# Side-chain swaps in a minibinder against a KEOPS Pcc1-like subunit

The binder covers a largely hydrophobic helical face, edged with charged side chains, on the Pcc1-like subunit of the KEOPS complex from Thermoprotei. All structures and binding effects here are computed, not measured.

Target: MGSTEAGSHLEITLELGDEAMARATYRALVAEAVPRLRGVRAYVDLQGRALKLRVEAPDLRALRAASNSLIKLTYLALKVLESLVRGVGGSS

Starting binder, 89 residues: EEFEFEFEFEEFEEFEEEFEEEFEEEFAEQIAIFIVRVVRSLSPPPPGRQTIRLRFGNLEIEITVTPLPGGRVRVVVRIRFRRARRLAQ

Co-folded model of the target and the binder:
């Protein structure tokens, strides 16, 4: 069964508000770019504060599932970092 | 002052719908390992012990970060599984 298209990938760019958080998120996500499922790959790159995510999958259903998973992890990472930074900032 | 943080995902509504279905018990360990990695990737580390509680899909997550000598941190992650469909209260 041949792949239907070059569109079996998704690229997302996230502009993050802080370079330190962007770097921490990037470092955490780059280990997730290691292939764990057959035919699914995730790539993460960081350019300044722009976090770039790329997902490749054998079909659109797998692509959507894999990309959503990566986005969920990114969101989780940002929630954790926000909570830690607010605690460090000594907010009242 | 407080560190401002902004995050925008234009597809959050669709993303939230998929939260309900997901995290089987076998993925809890992977999520915990990921959280540890996130915390250890923050530089400089937090100066004092902190406990954070989050809900993430059908998971309740508690993270305790404790500073250690030499600039290291100890991270403990606890995850409780809430059965996505039934809201096992």
């Amino acid at each position: 069964m041949g792949s239907t298209e070059a569109g079996s990938h998704l690229e997302i760019t996230l502009e993050l508000g802080d370079e330190a958080m962007a770097r921490a998120t990037y470092r955490a996500l780059v280990a997730e770019a290691v292939p764990r499922l057959r035919g699914v790959r995730a790539y993460v790159d960081l350019q300044g504060r722009a976090l770039k995510l790329r997902v490749e999958a054998p079909d659109l259903r797998a692509l959507r599932a894999a990309s959503n998973s990566l986005i969920k992890l990114t969101y989780l990472a940002l929630k954790v970092l926000e909570s830690l930074v607010r605690g460090v900032g000594g907010s009242s | 002052e407080e560190f401002e943080f902004e995050f925008e995902f234009e597809e959050f509504e669709e993303f939230e719908e998929e939260f309900e279905e997901e995290f089987e018990e076998e993925f809890a360990e992977q999520i915990a390992i990921f959280i540890v990695r996130v915390v250890r990737s923050l530089s400089p580390p937090p100066p004092g012990r902190q406990t954070i509680r989050l809900r993430f899909g059908n998971l309740e997550i508690e993270i305790t970060v404790t500073p250690l000598p030499g600039g290291r941190v100890r991270v403990v992650v606890r995850i409780r599984f809430r059965r996505a469909r039934r809201l096992a209260q």

Initially, the binder's first helix sets Phe34 and Val38 against a patch that includes target Ala28 and Ala77, while binder Arg37 pairs with target Glu32. Strand residues and loop phenylalanines add further contacts. Each design makes swaps in the template, the best binder so far, and is compared with it. Only a favored design replaces the template.

## 1. Phe15Leu and Ser41Thr

Phe15Leu with Ser41Thr is expected to reduce affinity. In a shifted pose, loop residue 15 trades a glancing contact with target Asn68 for Tyr75, and helix residue 41 extends its reach from target Ala24 to Arg27 and Ala28. These added contacts do not explain the setback.

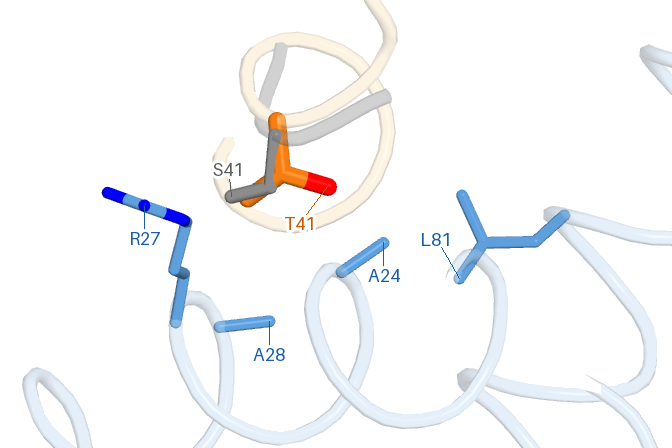
Ser41Thr, with the old side chain in gray, the new one in orange, and target Ala24, Arg27, Ala28 and Leu81 in blue. The close-ups each come from a single predicted structure, whose polar contacts are dashed; the text counts only contacts that most of the models share.

## 2. Phe34Tyr and Pro46Ile

Phe34Tyr with Pro46Ile gives a much poorer predicted binder, with no reliable placement on the target. Binder Phe34 normally sits among target Ala28, Leu29, Leu73, Leu76 and Ala77, whereas loop residue Pro46 only grazes target Leu84. Burying a hydroxyl in that nonpolar patch may be costly, although neither swap is tested alone.

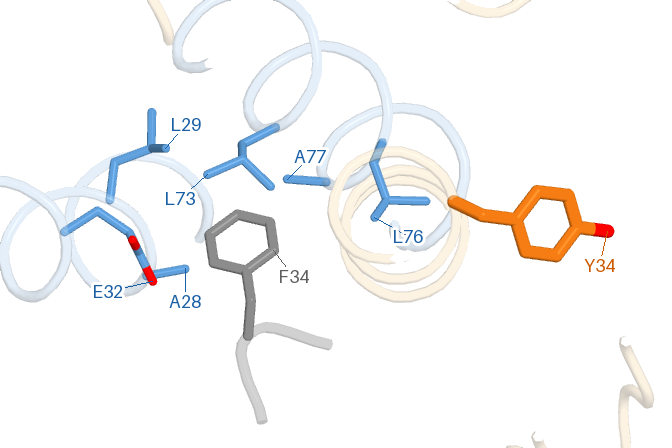
Phe34Tyr overlaid on the template pose, with target Ala28, Leu29, Glu32, Leu73, Leu76 and Ala77.

## 3. Phe34Arg and Arg37Glu

Together, Phe34Arg and Arg37Glu are strongly disfavored by the calculation, which finds no convincing complex. Either could be responsible: the first brings charge into the hydrophobic patch, and the second makes the salt-bridge partner of target Glu32 negative.

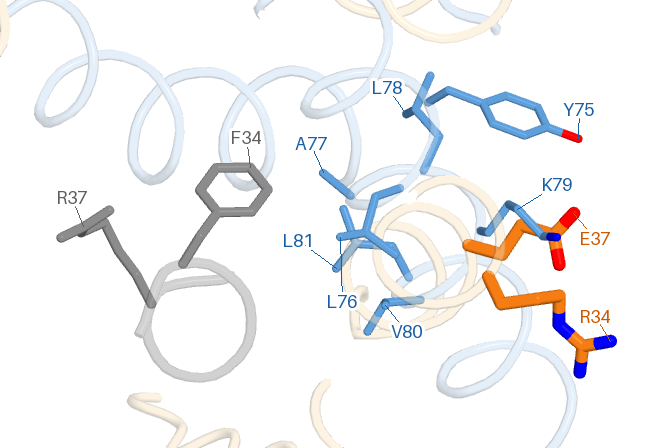
Phe34Arg and Arg37Glu overlaid on the template pose, with target Tyr75 through Leu81.

## 4. Glu11Gly and Glu21Phe

Combining Glu11Gly and Glu21Phe is expected to enhance affinity. Neither loop glutamate had a stable partner. Binder Phe21 now lies against target Ile71, Lys72 and Tyr75, whose hydrocarbon surfaces suit an aromatic ring, and binder Gly11 forms a backbone hydrogen bond with target Glu15. The pose shifts, bringing binder Phe3 to target Ser8, His9 and Leu60. Both swaps may contribute, and both enter the template.

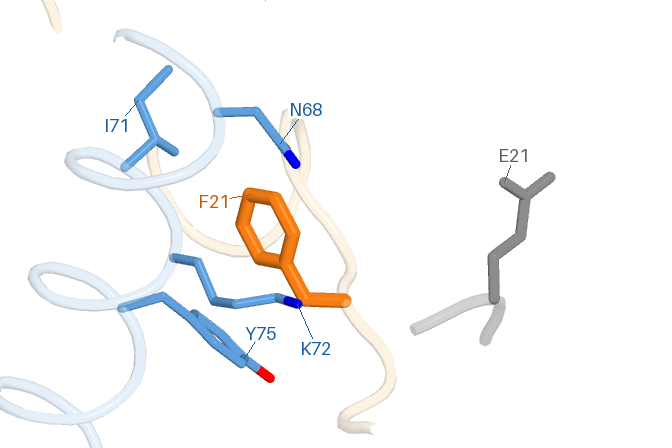
Glu21Phe with target Asn68, Ile71, Lys72 and Tyr75, the previous binder overlaid on the new pose.

## 5. Glu4Leu and Phe23Met

Glu4Leu plus Phe23Met yields a poorer predicted binder. Binder residue 4 moves from target His9 to Glu11, and neighboring loop contacts disappear. Binder Met23 keeps neither of the ring's contacts with target Lys72 and Leu76, suggesting that a flexible chain holds this surface less well.

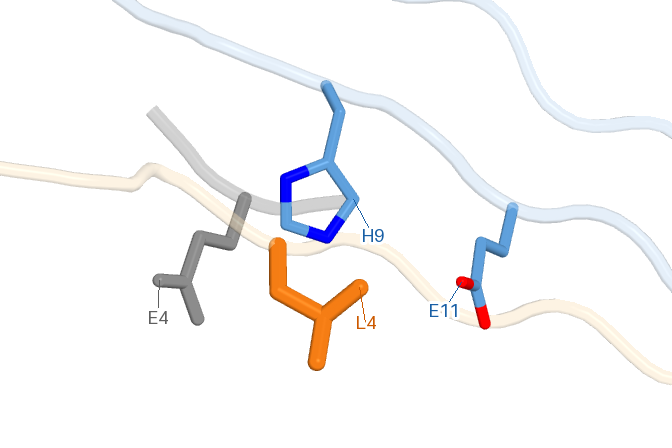
Glu4Leu with target His9 and Glu11.

## 6. Glu6Tyr and Leu42Pro

With Glu6Tyr and Leu42Pro, affinity is expected to fall sharply, and the pose becomes uncertain. Replacing binder Glu6 should ease repulsion from target Glu11. However, binder Leu42, just beyond the helix, spans target Ala20, Ala24, Leu81, Leu84 and Val85, a space that proline probably cannot fill.

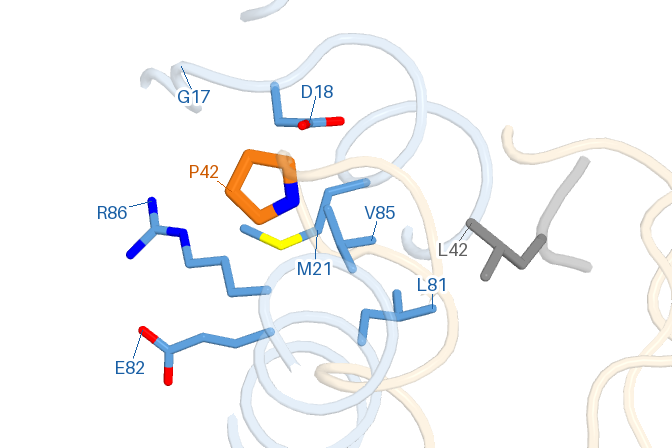
Leu42Pro overlaid on the template pose, with target residues including Met21, Leu81 and Val85.

## 7. Ile35Arg and Phe56Ile

The pair Ile35Arg and Phe56Ile is heavily disfavored, leaving no dependable model of the complex. In the template, helix residue Ile35 meets target Leu76 and Val80, and strand residue Phe56 covers target Tyr75, Leu76 and Lys79. A charge and a smaller side chain could both disrupt this hydrophobic cluster.

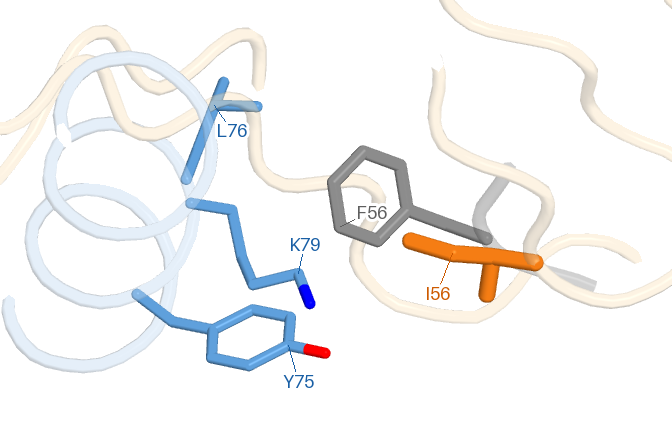
Phe56Ile overlaid on the template pose, with target Tyr75, Leu76 and Lys79.

## 8. Phe23Gln and Arg49His

Introducing Phe23Gln and Arg49His produces a far poorer predicted binder. Binder residue 23 loses target Lys72 and Leu76, the pose shifts, and binder Phe3 also loses contacts. Loop residue 49 has no lasting target contact before or after, so exchanging the ring for a polar amide is the likelier cause.

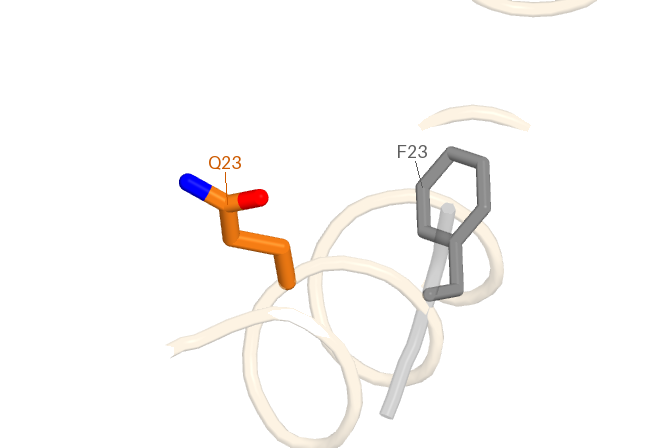
Phe23Gln, the previous binder overlaid on the new pose, with no target residue near enough to draw.

## 9. Arg37Lys and Phe56Trp

Arg37Lys and Phe56Trp are expected to reduce affinity substantially. Binder Lys37 keeps the salt bridge to target Glu32, while binder Trp56 retains target Tyr75 and Leu76 and exchanges Lys79 for Lys72. Binder Ser41 loses target Arg27. These modest differences leave the size of the penalty unexplained.

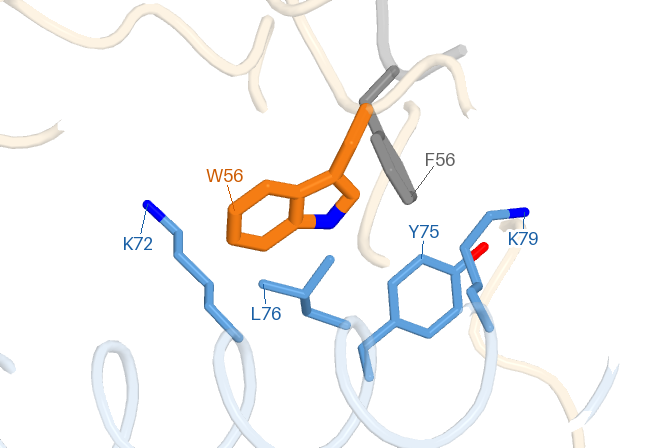
Phe56Trp with target Lys72, Tyr75, Leu76 and Lys79.

## 10. Phe3His and Leu54Asp

The design carrying Phe3His and Leu54Asp is strongly disfavored and adopts a different pose. Binder residue 3 leaves target Ser8, His9 and Leu60 for Tyr26 and the Val44 backbone. Strand residue 54 loses target Val80, plausibly because a carboxylate is a poor match for valine.

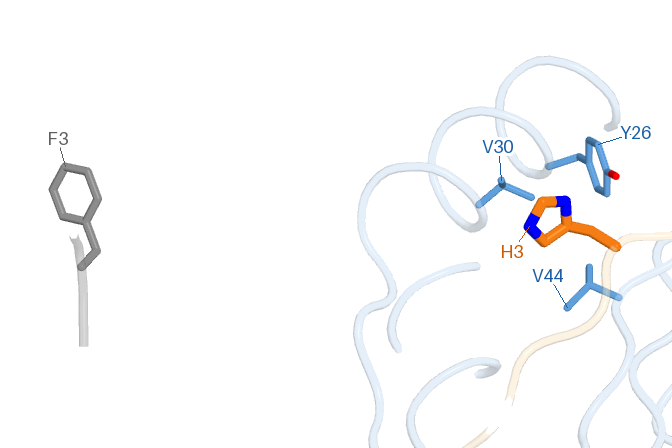
Phe3His with target Tyr26, Val30 and Val44, the previous binder overlaid on the new pose.

## 11. Ser41Val and Phe56Glu

Ser41Val with Phe56Glu makes a much poorer predicted binder whose position is unresolved. Glutamate replaces the ring covering target Tyr75, Leu76 and Lys79, probably sacrificing hydrophobic burial. Branched valine may also fit less easily than serine beside target Ala24 and Arg27.

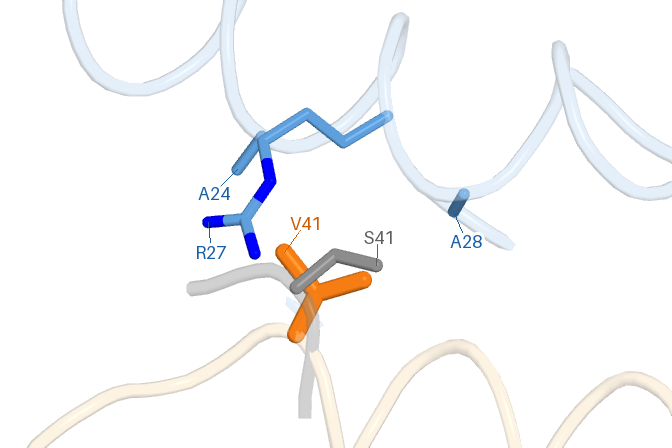
Ser41Val with target Ala24, Arg27 and Ala28.

## 12. Arg37Pro and Leu42Phe

After Arg37Pro and Leu42Phe, predicted affinity drops steeply and no trustworthy pose remains. Proline removes the salt bridge to target Glu32 and probably distorts the binder helix. Phenylalanine enlarges the side chain facing target Leu81, Leu84 and Val85, but its effect cannot be separated here.

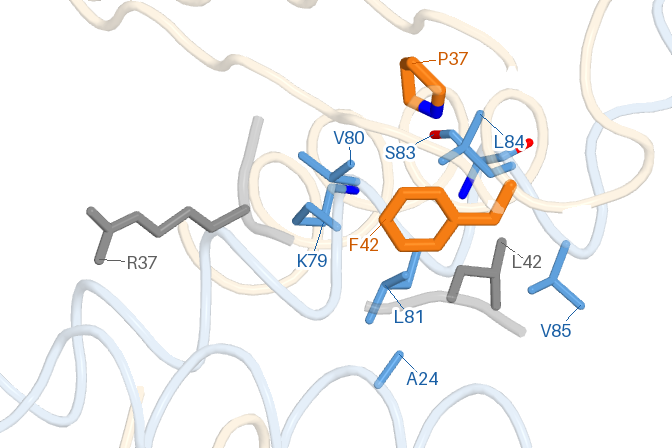
Leu42Phe and Arg37Pro overlaid on the template pose, with target residues including Ala24, Leu81, Leu84 and Val85.

## 13. Glu6Asp and Leu54Tyr

Glu6Asp and Leu54Tyr are heavily disfavored by the calculation, which cannot place the binder reliably. Aspartate preserves the negative charge near target Glu11. The larger change is at binder position 54, where tyrosine may be too bulky or polar to replace leucine against target Val80.

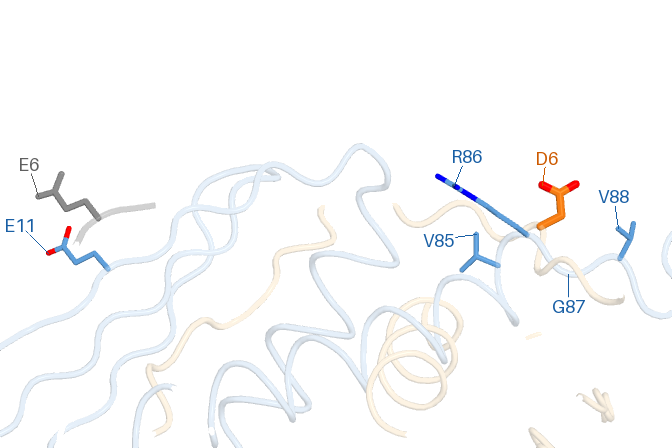
Glu6Asp overlaid on the template pose, with target Glu11 and Val85 through Val88.

## 14. Phe12Tyr and Phe34Tyr

Phe12Tyr together with Phe34Tyr is expected to reduce affinity greatly, and the complex is poorly defined. In the template, loop residue Phe12 contacts target Tyr75, Leu78, Lys79 and Glu82, while binder Phe34 fills the central patch. Phe34Tyr again accompanies a large loss, strengthening the inference that its hydroxyl is unwelcome.

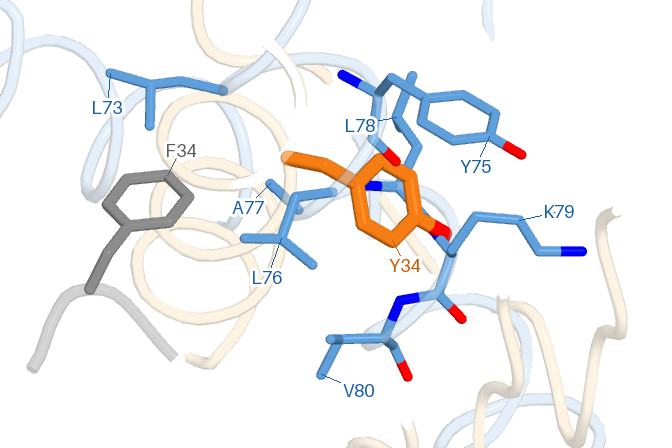
Phe34Tyr overlaid on the template pose, with target Leu73 and Tyr75 through Val80.

## 15. Phe3Tyr and Phe7Glu

Phe3Tyr with Phe7Glu gives a better predicted binder and becomes the template. Binder Tyr3 keeps target Leu60 and the backbone hydrogen bond to His9, gaining Leu63 but losing Ser8. Binder residue 7 gives up target Leu10 and Ile12 and its backbone hydrogen bonds, now only brushing target Thr13 and Tyr75. Binder Phe5 also loses partners, so the contacts do not readily explain the gain.

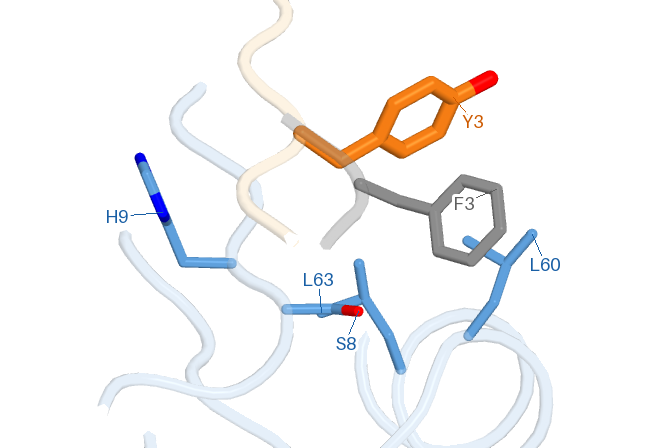
Phe3Tyr with target Ser8, His9, Leu60 and Leu63.

## 16. Phe12Tyr and Arg37Gly

Pairing Phe12Tyr with Arg37Gly is disfavored. Binder residue 12 releases target Leu78 and Glu82, and binder residue 37 loses target Ala28, Ala31 and the Glu32 salt bridge. In the shifted pose, binder Ser41 gains a hydrogen bond to the backbone of target Ala28, apparently too little to compensate.

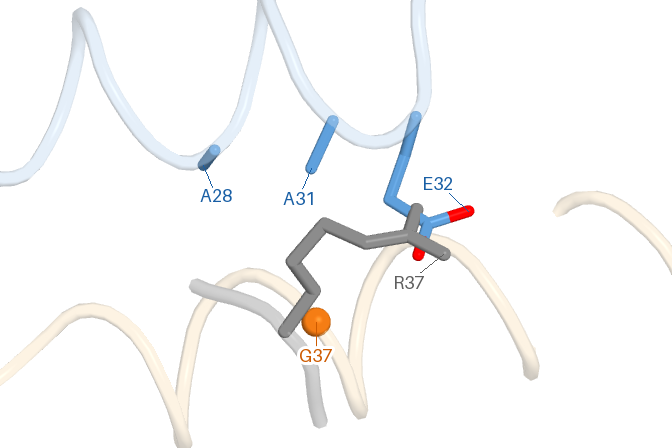
Arg37Gly with target Ala28, Ala31 and Glu32.

## 17. Tyr3Phe and Leu42Phe

Tyr3Phe and Leu42Phe are favored by the calculation and carried forward. Binder Phe42 keeps target Ala20, Ala24, Leu81, Leu84 and Val85 and adds Met21. As the pose shifts, binder Ile35 gains target Val80, while the restored Phe3 has no persistent partner. Fuller hydrophobic packing at position 42 is the likely benefit, which also points to proline as the problem in design 12.

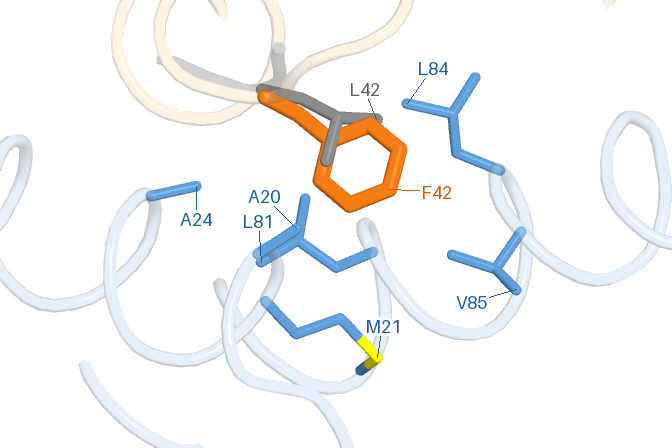
Leu42Phe with target Ala20, Met21, Ala24, Leu81, Leu84 and Val85.

## What the predictions favor

Design 17 is the best overall, a far better predicted binder than the start, with a confidently modelled interface. Its net swaps are Phe7Glu, Glu11Gly, Glu21Phe and Leu42Phe.

Final binder: EEFEFEEEFEGFEEFEEEFEFEFEEEFAEQIAIFIVRVVRSFSPPPPGRQTIRLRFGNLEIEITVTPLPGGRVRVVVRIRFRRARRLAQ

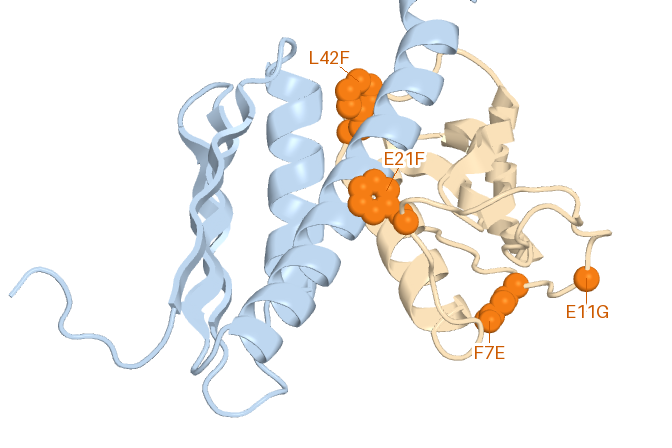
The final complex, with the target pale blue, the binder pale orange and side chains that differ from the start as orange spheres.

The predictions favor broad hydrophobic coverage of the target helices, although paired swaps make individual preferences inferences. Binder Phe34, Ile35 and Val38 form the core over target Ala28, Leu76, Ala77 and Val80. Aromatic rings suit both ends: binder Phe21 and Phe23 around target Lys72, and binder Phe42 between target Met21 and Leu84. The binder strands add nonpolar Ile52, Leu54, Phe56 and Ile63. At the rim, the favored binders keep Arg37 opposite target Glu32 and a small serine at position 41. Contacts from the binder's first few residues appear more dispensable.

The predictions argue against charge at binder positions 34, 35, 54 and 56, tyrosine at 34 or 54, proline at 37 or 42, and losing the ring at 23. Even conservative swaps warrant caution, since lysine at 37 with tryptophan at 56 is strongly disfavored despite preserving most contacts.